The target is the gamma subunit of bacterial 4-hydroxybenzoyl-CoA reductase.

Target sequence: MKQQISLDINGRVYDLVVSHRDLLVDVLRKKIGLTGTKKGCGMGDCGACTVLVDGKATLSCITLAITCQGKKITTVEGLALPNGELNPLQAAFINHGAVQCGYCTPGMLMSATGLLDRNPKPTELEIKRAIAGNLCRCTGYKRIVEAIQMASEAMSAQGVK

Starting nanobody (VHH), numbered sequentially along the chain: AVQLQASGGGFVQPGGSLRLSCAASGFTFSLKAMGWFRQAPGKEREFVSYIDSDGDVTYYEDSVKGRFTISRDNSKNTVYLQMNSLRAEDTATYYCAAGLTYLALFAGGAYWGQGTQVTVSS

This is the structural model for those sequences.
């Protein structure tokens, strides 16, 4: 059974025809073409599919698209700026070697973005808790935690980008 | 067209108060985080305050914490900055910014209006 729904994704409203069983990750990737969200395991174990729904880190591979009506969805594409400029978190990941293969990176960025939206100056423990659901075998977690700390500190400092 | 209109600046003596307003149009205000930034002559832009899209989370630069209060009214598409106990070092042009996330407020593509001048002098 299919129905027409509206989803707010990255500040833009999309009118879509979906089935009641369509998963958010598949709608994002296949119906809208926002392929930055990676499916990974597809079972909610690895966190590669993490997006923000109403500011909360959410596993899109086990979330029904129909349940996201009326909610704010943010994907890694929503971090992109005109002309491809990097935000401070993305820049910190690159500058501190927190990106190797890059497959886990969109999910890590989304978890960290949600954390910083709720707590702009998190402690190391809060950072570790926020990314605990994101598995990465290529990049050291220490570098990821440090990148998030550096981005937070840079944004708190005057006049620094 | 996205527009952010900051207003409410002026001349005030040290210890005084001002309330800045920023009216927004051209986007869904309730889905955007809002921030205030300021720039004194000859200095780089600096962060002042942030409020999330729901108004549940606020955050302040250390030098204004306890003196400034950010708030928003999503029904009026307006963000406010109440500035109390003003000091000479608060003299600057104040800008509001809108972004999808806190991080977006610090990127070069954030939406910025024309600023409003705040001058604190005896």
């Amino acid at each position: 059974m299919k129905q027409q729904i509206s989803l707010d994704i990255n500040g833009r409203v999309y009118d879509l025809v979906v089935s009641h069983r369509d998963l958010l990750v598949d709608v994002l990737r296949k119906k809208i073409g926002l392929t930055g969200t990676k499916k990974g395991c597809g079972m909610g174990d690895c966190g590669a599919c993490t997006v923000l729904v109403d500011g909360k880190a959410t596993l899109s591979c086990i979330t029904l698209a129909i349940t996201c009506q009326g909610k704010k969805i943010t994907t890694v594409e929503g971090l992109a700026l005109p002309n491809g400029e990097l935000n401070p978190l993305q820049a910190a990941f690159i500058n501190h070697g927190a990106v190797q293969c890059g497959y886990c990176t969109p999910g890590m960025l989304m978890s960290a973005t949600g954390l910083l939206d709720r707590n702009p100056k998190p402690t190391e423990l809060e950072i570790k808790r926020a990314i605990a659901g994101n598995l990465c075998r290529c990049t050291g977690y220490k570098r990821i935690v440090e990148a998030i700390q550096m981005a937070s500190e840079a944004m708190s400092a005057q006049g620094v980008k | 067209a996205v527009q952010l209109q900051a207003s409410g600046g002026g001349f005030v003596q040290p210890g005084g108060s001002l309330r800045l307003s920023c009216a927004a149009s051209g986007f869904t205000f309730s889905l955007k985080a809002m921030g205030w930034f300021r720039q004194a002559p000859g200095k780089e832009r600096e962060f002042v305050s942030y409020i999330d899209s729901d108004g549940d989370v606020t955050y302040y630069e250390d030098s204004v914490k306890g003196r400034f209060t950010i708030s928003r009214d999503n029904s009026k598409n307006t963000v406010y900055l109440q500035m109390n106990s003003l000091r000479a070092e608060d003299t600057a042009t104040y800008y509001c910014a809108a972004g999808l996330t806190y991080l977006a407020l610090f990127a070069g593509g954030a939406y910025w209006g024309q600023g409003t001048q705040v001058t604190v002098s005896s």

All structures and substitution effects described here are computed predictions, and none is an experimental measurement.

The first mutant carries Y59D in the binder's CDR2 and is predicted to bind far more weakly than the starting design, which remains the reference. Binder Y59 rests against target P120 and K121 and hydrogen-bonds to target S156, whereas the mutant has no reliably modelled complex. A short, charged aspartate probably cannot replace the ring's contact with this loop.

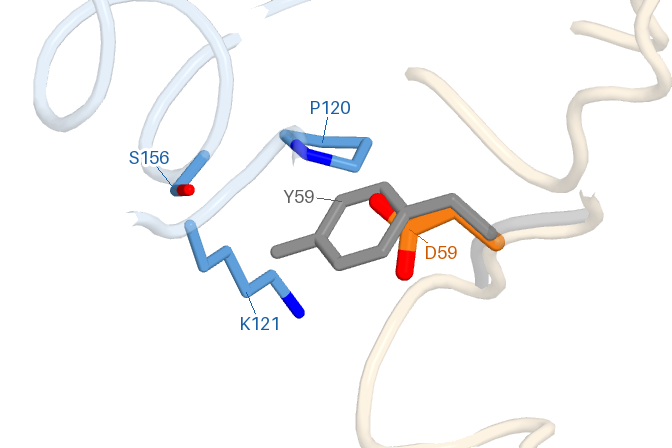
Binder substitution Y59D, with the old side chain in gray, the new one in orange and target P120, K121 and S156 in blue. Each close-up shows one of several predicted models, with close polar atoms joined by dashes; some don't hold up in repeat predictions, and the text doesn't count them.

Combining L31S in CDR1 with L100F and G109P in CDR3 is predicted to be severely damaging. In the reference, binder L31 and L100 both hydrogen-bond through their backbones to target K72, and L100 also sits against target N10, T74 and G78. Binder G109 only grazes target L81 and P82. The mutant cannot be placed with confidence, and this comparison does not separate the three substitutions.

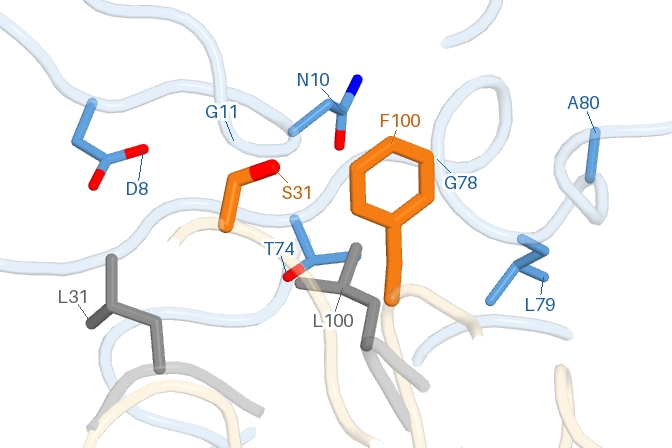
Binder L100F and L31S near target D8, N10, G11, T74 and G78.

With Y59M in CDR2 and Y102D and L103G in CDR3, predicted binding is much weaker. Binder Y102 and L103 together cover a largely nonpolar target surface that includes L89, L116, P120 and M155. No dependable complex emerges for the mutant. Placing a charge on this surface and deleting a neighboring side chain plausibly undermines packing, although loss of the Y59 ring may also contribute.

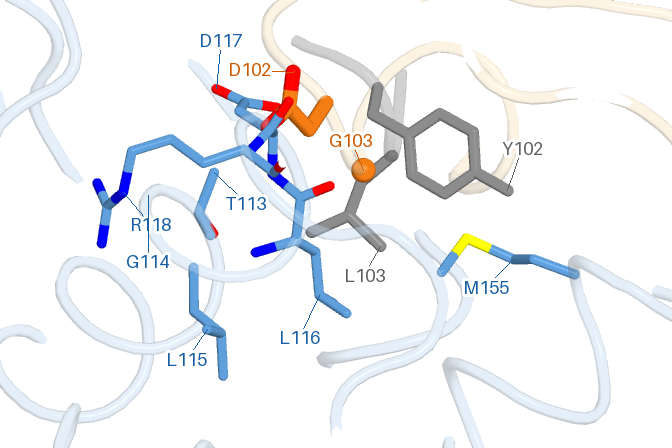
Binder Y102D and L103G, overlaid on the reference pose beside target T113, L116, D117 and M155.

The pair Y59N and L100N is predicted to be highly damaging. Small amides replace the ring lying against target P120 and K121 and the leucine lying against target N10, T74 and G78, and the binding geometry becomes uncertain. Reduced nonpolar contact is a reasonable explanation, but the share due to each position is unknown.

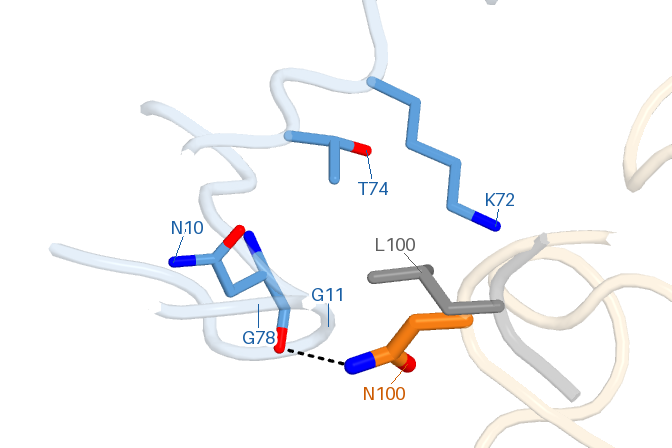
Binder L100N with target N10, K72, T74 and G78.

F106R in CDR3 makes predicted binding far weaker. The original phenylalanine contacts target P88 and M155, both nonpolar, while the arginine mutant has no trustworthy pose to inspect. Losing that aromatic contact may be costly in this sequence background.

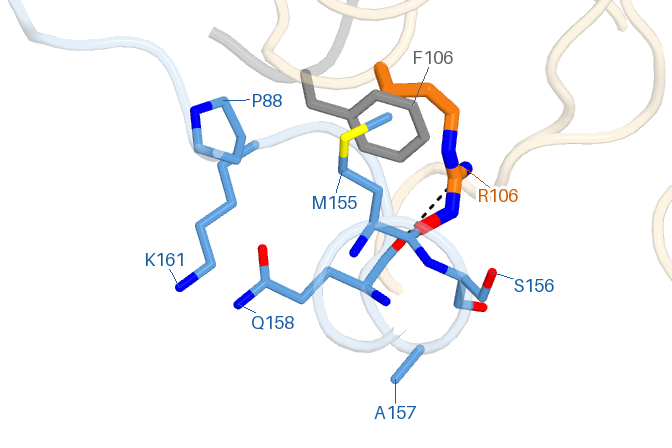
Binder F106R near target P88, M155, S156 and Q158.

On its own, L31S is predicted to be advantageous, and this mutant becomes the reference. Binder L31 leans on target K72 and forms a backbone hydrogen bond with it, whereas S31 only brushes target G11 and K72. A small polar residue may suit this polar loop surface, but the contacts alone do not explain the gain.

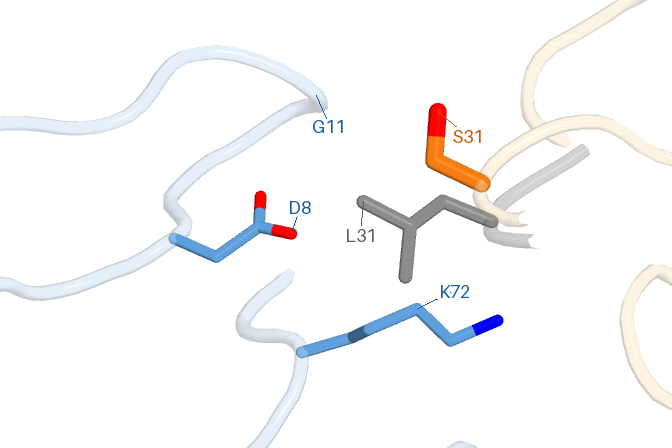
Binder L31S beside target D8, G11 and K72.

Predicted binding is stronger when K32Y in CDR1, D52N in CDR2 and F106R in CDR3 are added together, and all three are carried forward. Binder K32 and D52 have no steady target contacts, while Y32 meets target G11 and N52 lightly touches target R118. Binder R106 keeps the contact with target M155 and adds a hydrogen bond to its backbone. Elsewhere, binder D56 gains a salt bridge to target R118 and binder A107 takes over contact with target P88, while binder Y50, L100 and L103 each lose some packing. No substitution can be credited individually, but the contrast with F106R alone suggests that the effect of arginine depends on the rest of the binder.

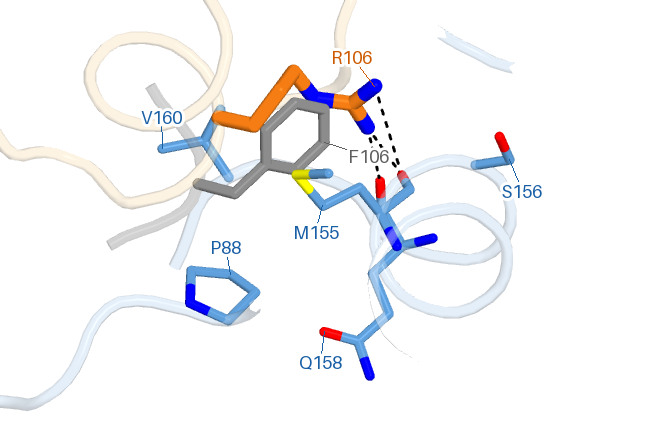
Binder F106R with target P88, M155, S156 and V160.

The mutant bearing Y32R and Y50V is predicted to bind much more weakly. It removes the CDR1 ring that meets target G11 and the CDR2 tyrosine that lies against target D117 and hydrogen-bonds to its backbone. No convincing complex is obtained. Valine lacks both the reach and the hydroxyl of tyrosine, which could account for the loss, though an effect of R32 cannot be excluded.

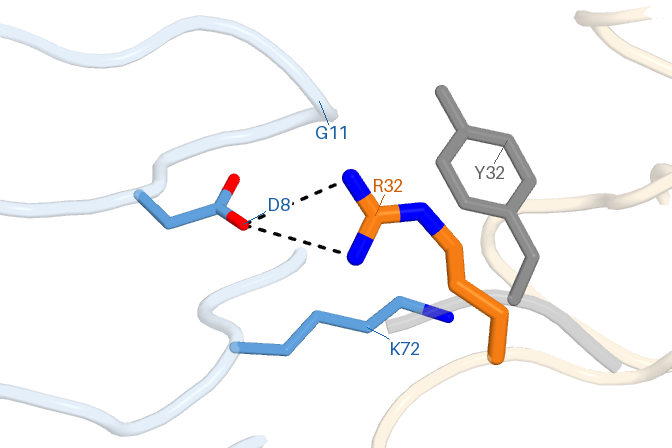
Binder Y32R near target D8, G11 and K72.

Together, Y32H and G109P are predicted to be advantageous and enter the reference. Binder H32 touches target G11 more lightly than Y32 does, and the glancing contacts of binder position 109 shift from target L81 and P82 to P82 and V160. Binder L100 regains target G78, while binder L103 loses target T113. These small changes offer no clear explanation; proline may stiffen CDR3 usefully, but its effect is not isolated. Since L31S and G109P both appear in improved designs, L100F is the likeliest liability in the earlier mutant that combines all three.

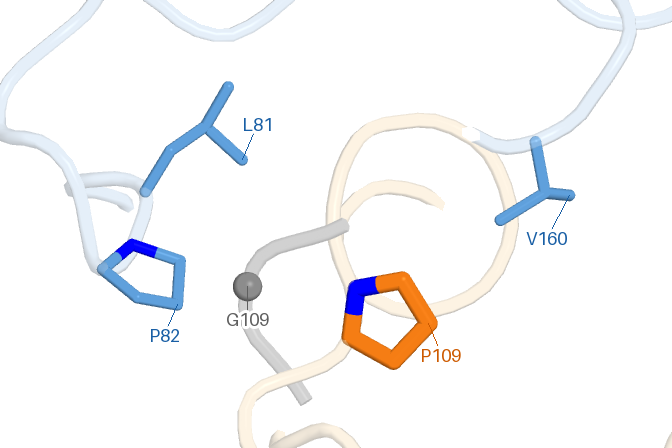
Binder G109P beside target L81, P82 and V160.

A104T in CDR3 strengthens predicted binding and is retained. Alanine makes only marginal contact with target L81, whereas threonine settles against target L79 in a helix. The neighboring binder L103 gains target N87 and P88 while giving up L116. The modestly larger, branched side chain appears to fill space that alanine leaves open.

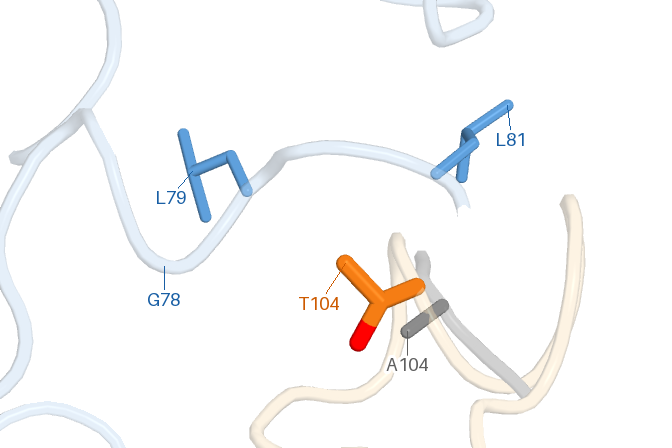
Binder A104T with target G78, L79 and L81.

At the adjacent position, L103W is predicted to be very damaging. Binder L103 is surrounded by target L79, N87, P88, L89 and M155, and with tryptophan the nanobody has no well-defined placement. The site probably favors a nonpolar side chain of leucine's size and lacks room for a rigid indole.

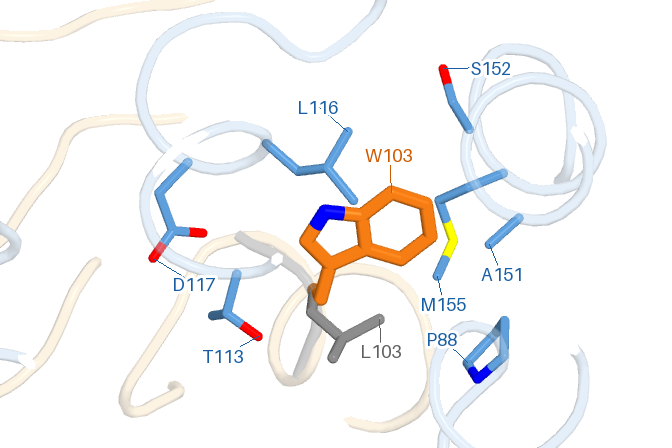
Binder L103W among target P88, T113, L116 and M155.

Predicted binding is weaker with N52E in CDR2. Asparagine skims target R118, and glutamate comes into similarly light contact with target D117 and R118, but the salt bridge between binder D56 and target R118 disappears. An extra negative charge near target D117 and binder D56 may disturb that pairing. Consistent with this, the bridge is also absent from the starting design, which has aspartate at position 52.

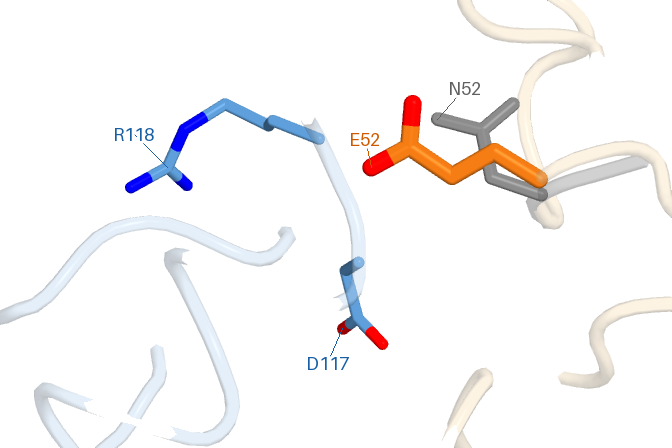
Binder N52E next to target D117 and R118.

The CDR3 substitution R106K is predicted to be damaging. Like arginine, lysine lies against target M155 and hydrogen-bonds to its backbone, so the local contacts do not explain the difference. Farther away, binder Y59 loses its contact with target K121. A positive charge and this hydrogen bond seem insufficient to reproduce the effect of arginine.

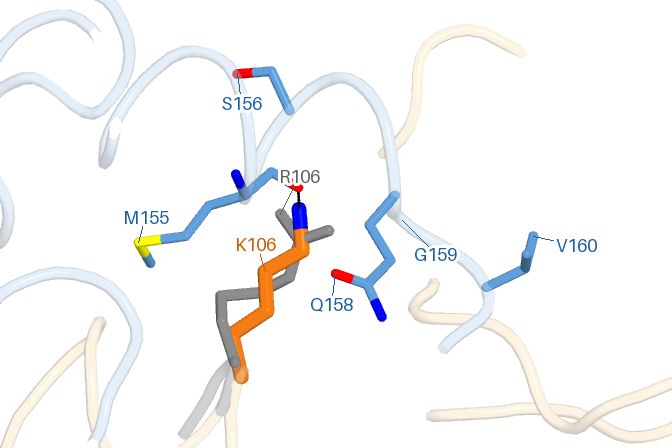
Binder R106K near target M155, S156, Q158 and V160.

Introduced alone, L100N gives weaker predicted binding. Binder L100 contacts target N10 and G78 and hydrogen-bonds through its backbone to target K72. Asparagine keeps the N10 contact but loses the K72 bond, and it trades packing against G78 for a hydrogen bond to that residue's backbone. The new bond apparently does not repay these losses and the cost of removing water from an amide.

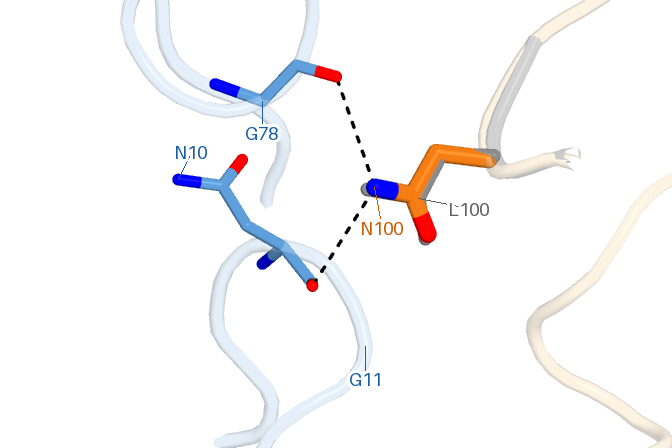
Binder L100N beside target N10, G11 and G78.

G108W in CDR3 is predicted to be damaging. Glycine scarcely reaches target L81 and P82, whereas tryptophan presses against both and against target K161, so the contacts do not account for the decline. One possibility is that the loop relies on the backbone freedom of glycine.

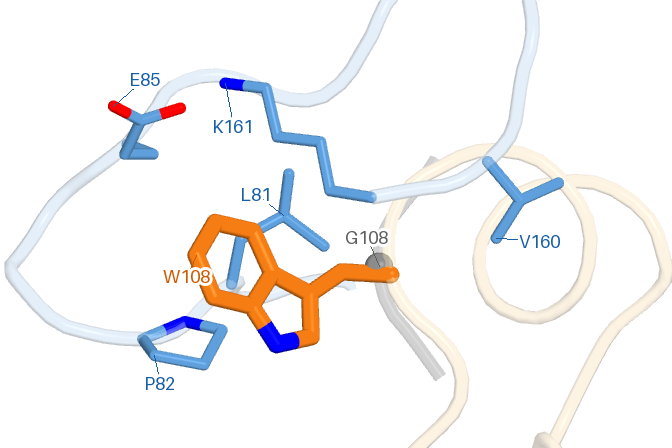
Binder G108W with target L81, P82, V160 and K161.

R106M is predicted to be tolerated, with essentially unchanged binding, and the reference keeps arginine. Methionine gives up the hydrogen bond to the backbone of target M155 but still lies against that residue and also reaches target V160. Meanwhile, binder S31 gains a hydrogen bond to target D8. These additions may offset the lost bond, and a charge at position 106 appears dispensable.

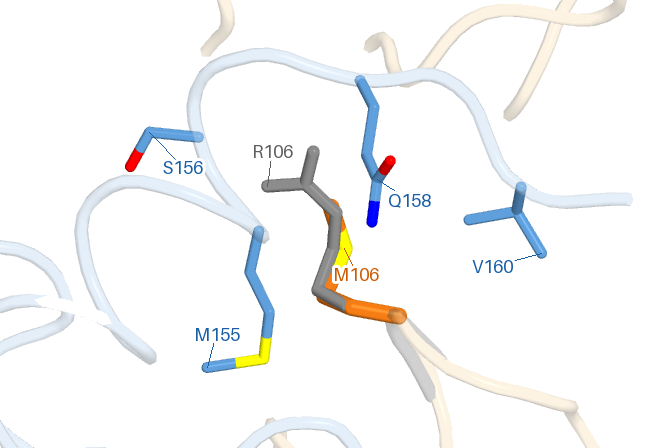
Binder R106M near target M155, S156, Q158 and V160.

The best design of the series carries L31S, K32H, D52N, A104T, F106R and G109P. Its interface is modelled with confidence, and its predicted binding is far stronger than that of the starting nanobody.

Final sequence: AVQLQASGGGFVQPGGSLRLSCAASGFTFSSHAMGWFRQAPGKEREFVSYINSDGDVTYYEDSVKGRFTISRDNSKNTVYLQMNSLRAEDTATYYCAAGLTYLTLRAGPAYWGQGTQVTVSS

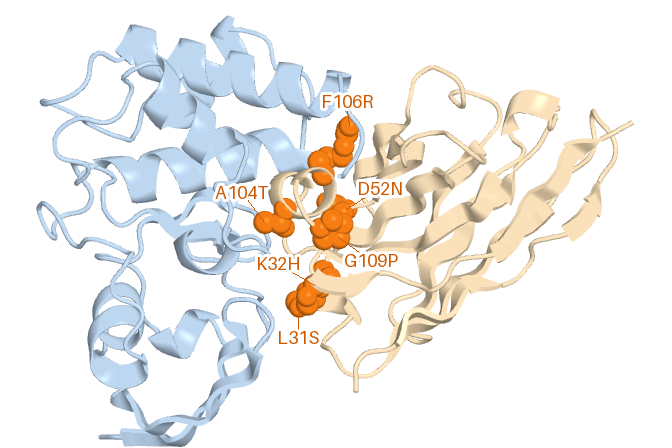
The whole final complex, with the target in pale blue, the binder in pale orange and side chains that differ from the start as orange spheres.

Overall, the predictions favor a binder whose CDR3 covers the target's nonpolar surface with closely fitting side chains. This means leucine at 100 against target N10 and G78, tyrosine at 102 against target L116, P120 and M155, leucine at 103 among target L79, P88, L89 and M155, and threonine at 104 against target L79. At binder position 106, arginine and methionine serve about equally well against target M155 in the final background, although arginine fares poorly in the starting one. Glycine is preferred to tryptophan at 108, and proline is accommodated at 109.

In CDR2, the favored designs keep Y59 against target P120 and K121, Y50 hydrogen-bonded to the backbone of target D117, and a neutral residue at 52 alongside the salt bridge from binder D56 to target R118. In CDR1, serine is preferred to leucine at 31, with histidine accepted at 32. The evidence for binder H32, Y50, Y102 and P109 comes only from combined substitutions. The predictions argue against aspartate at 59, an acidic residue at 52, asparagine and probably phenylalanine at 100, tryptophan at 103, lysine at 106, and stripping several nonpolar interface side chains at once.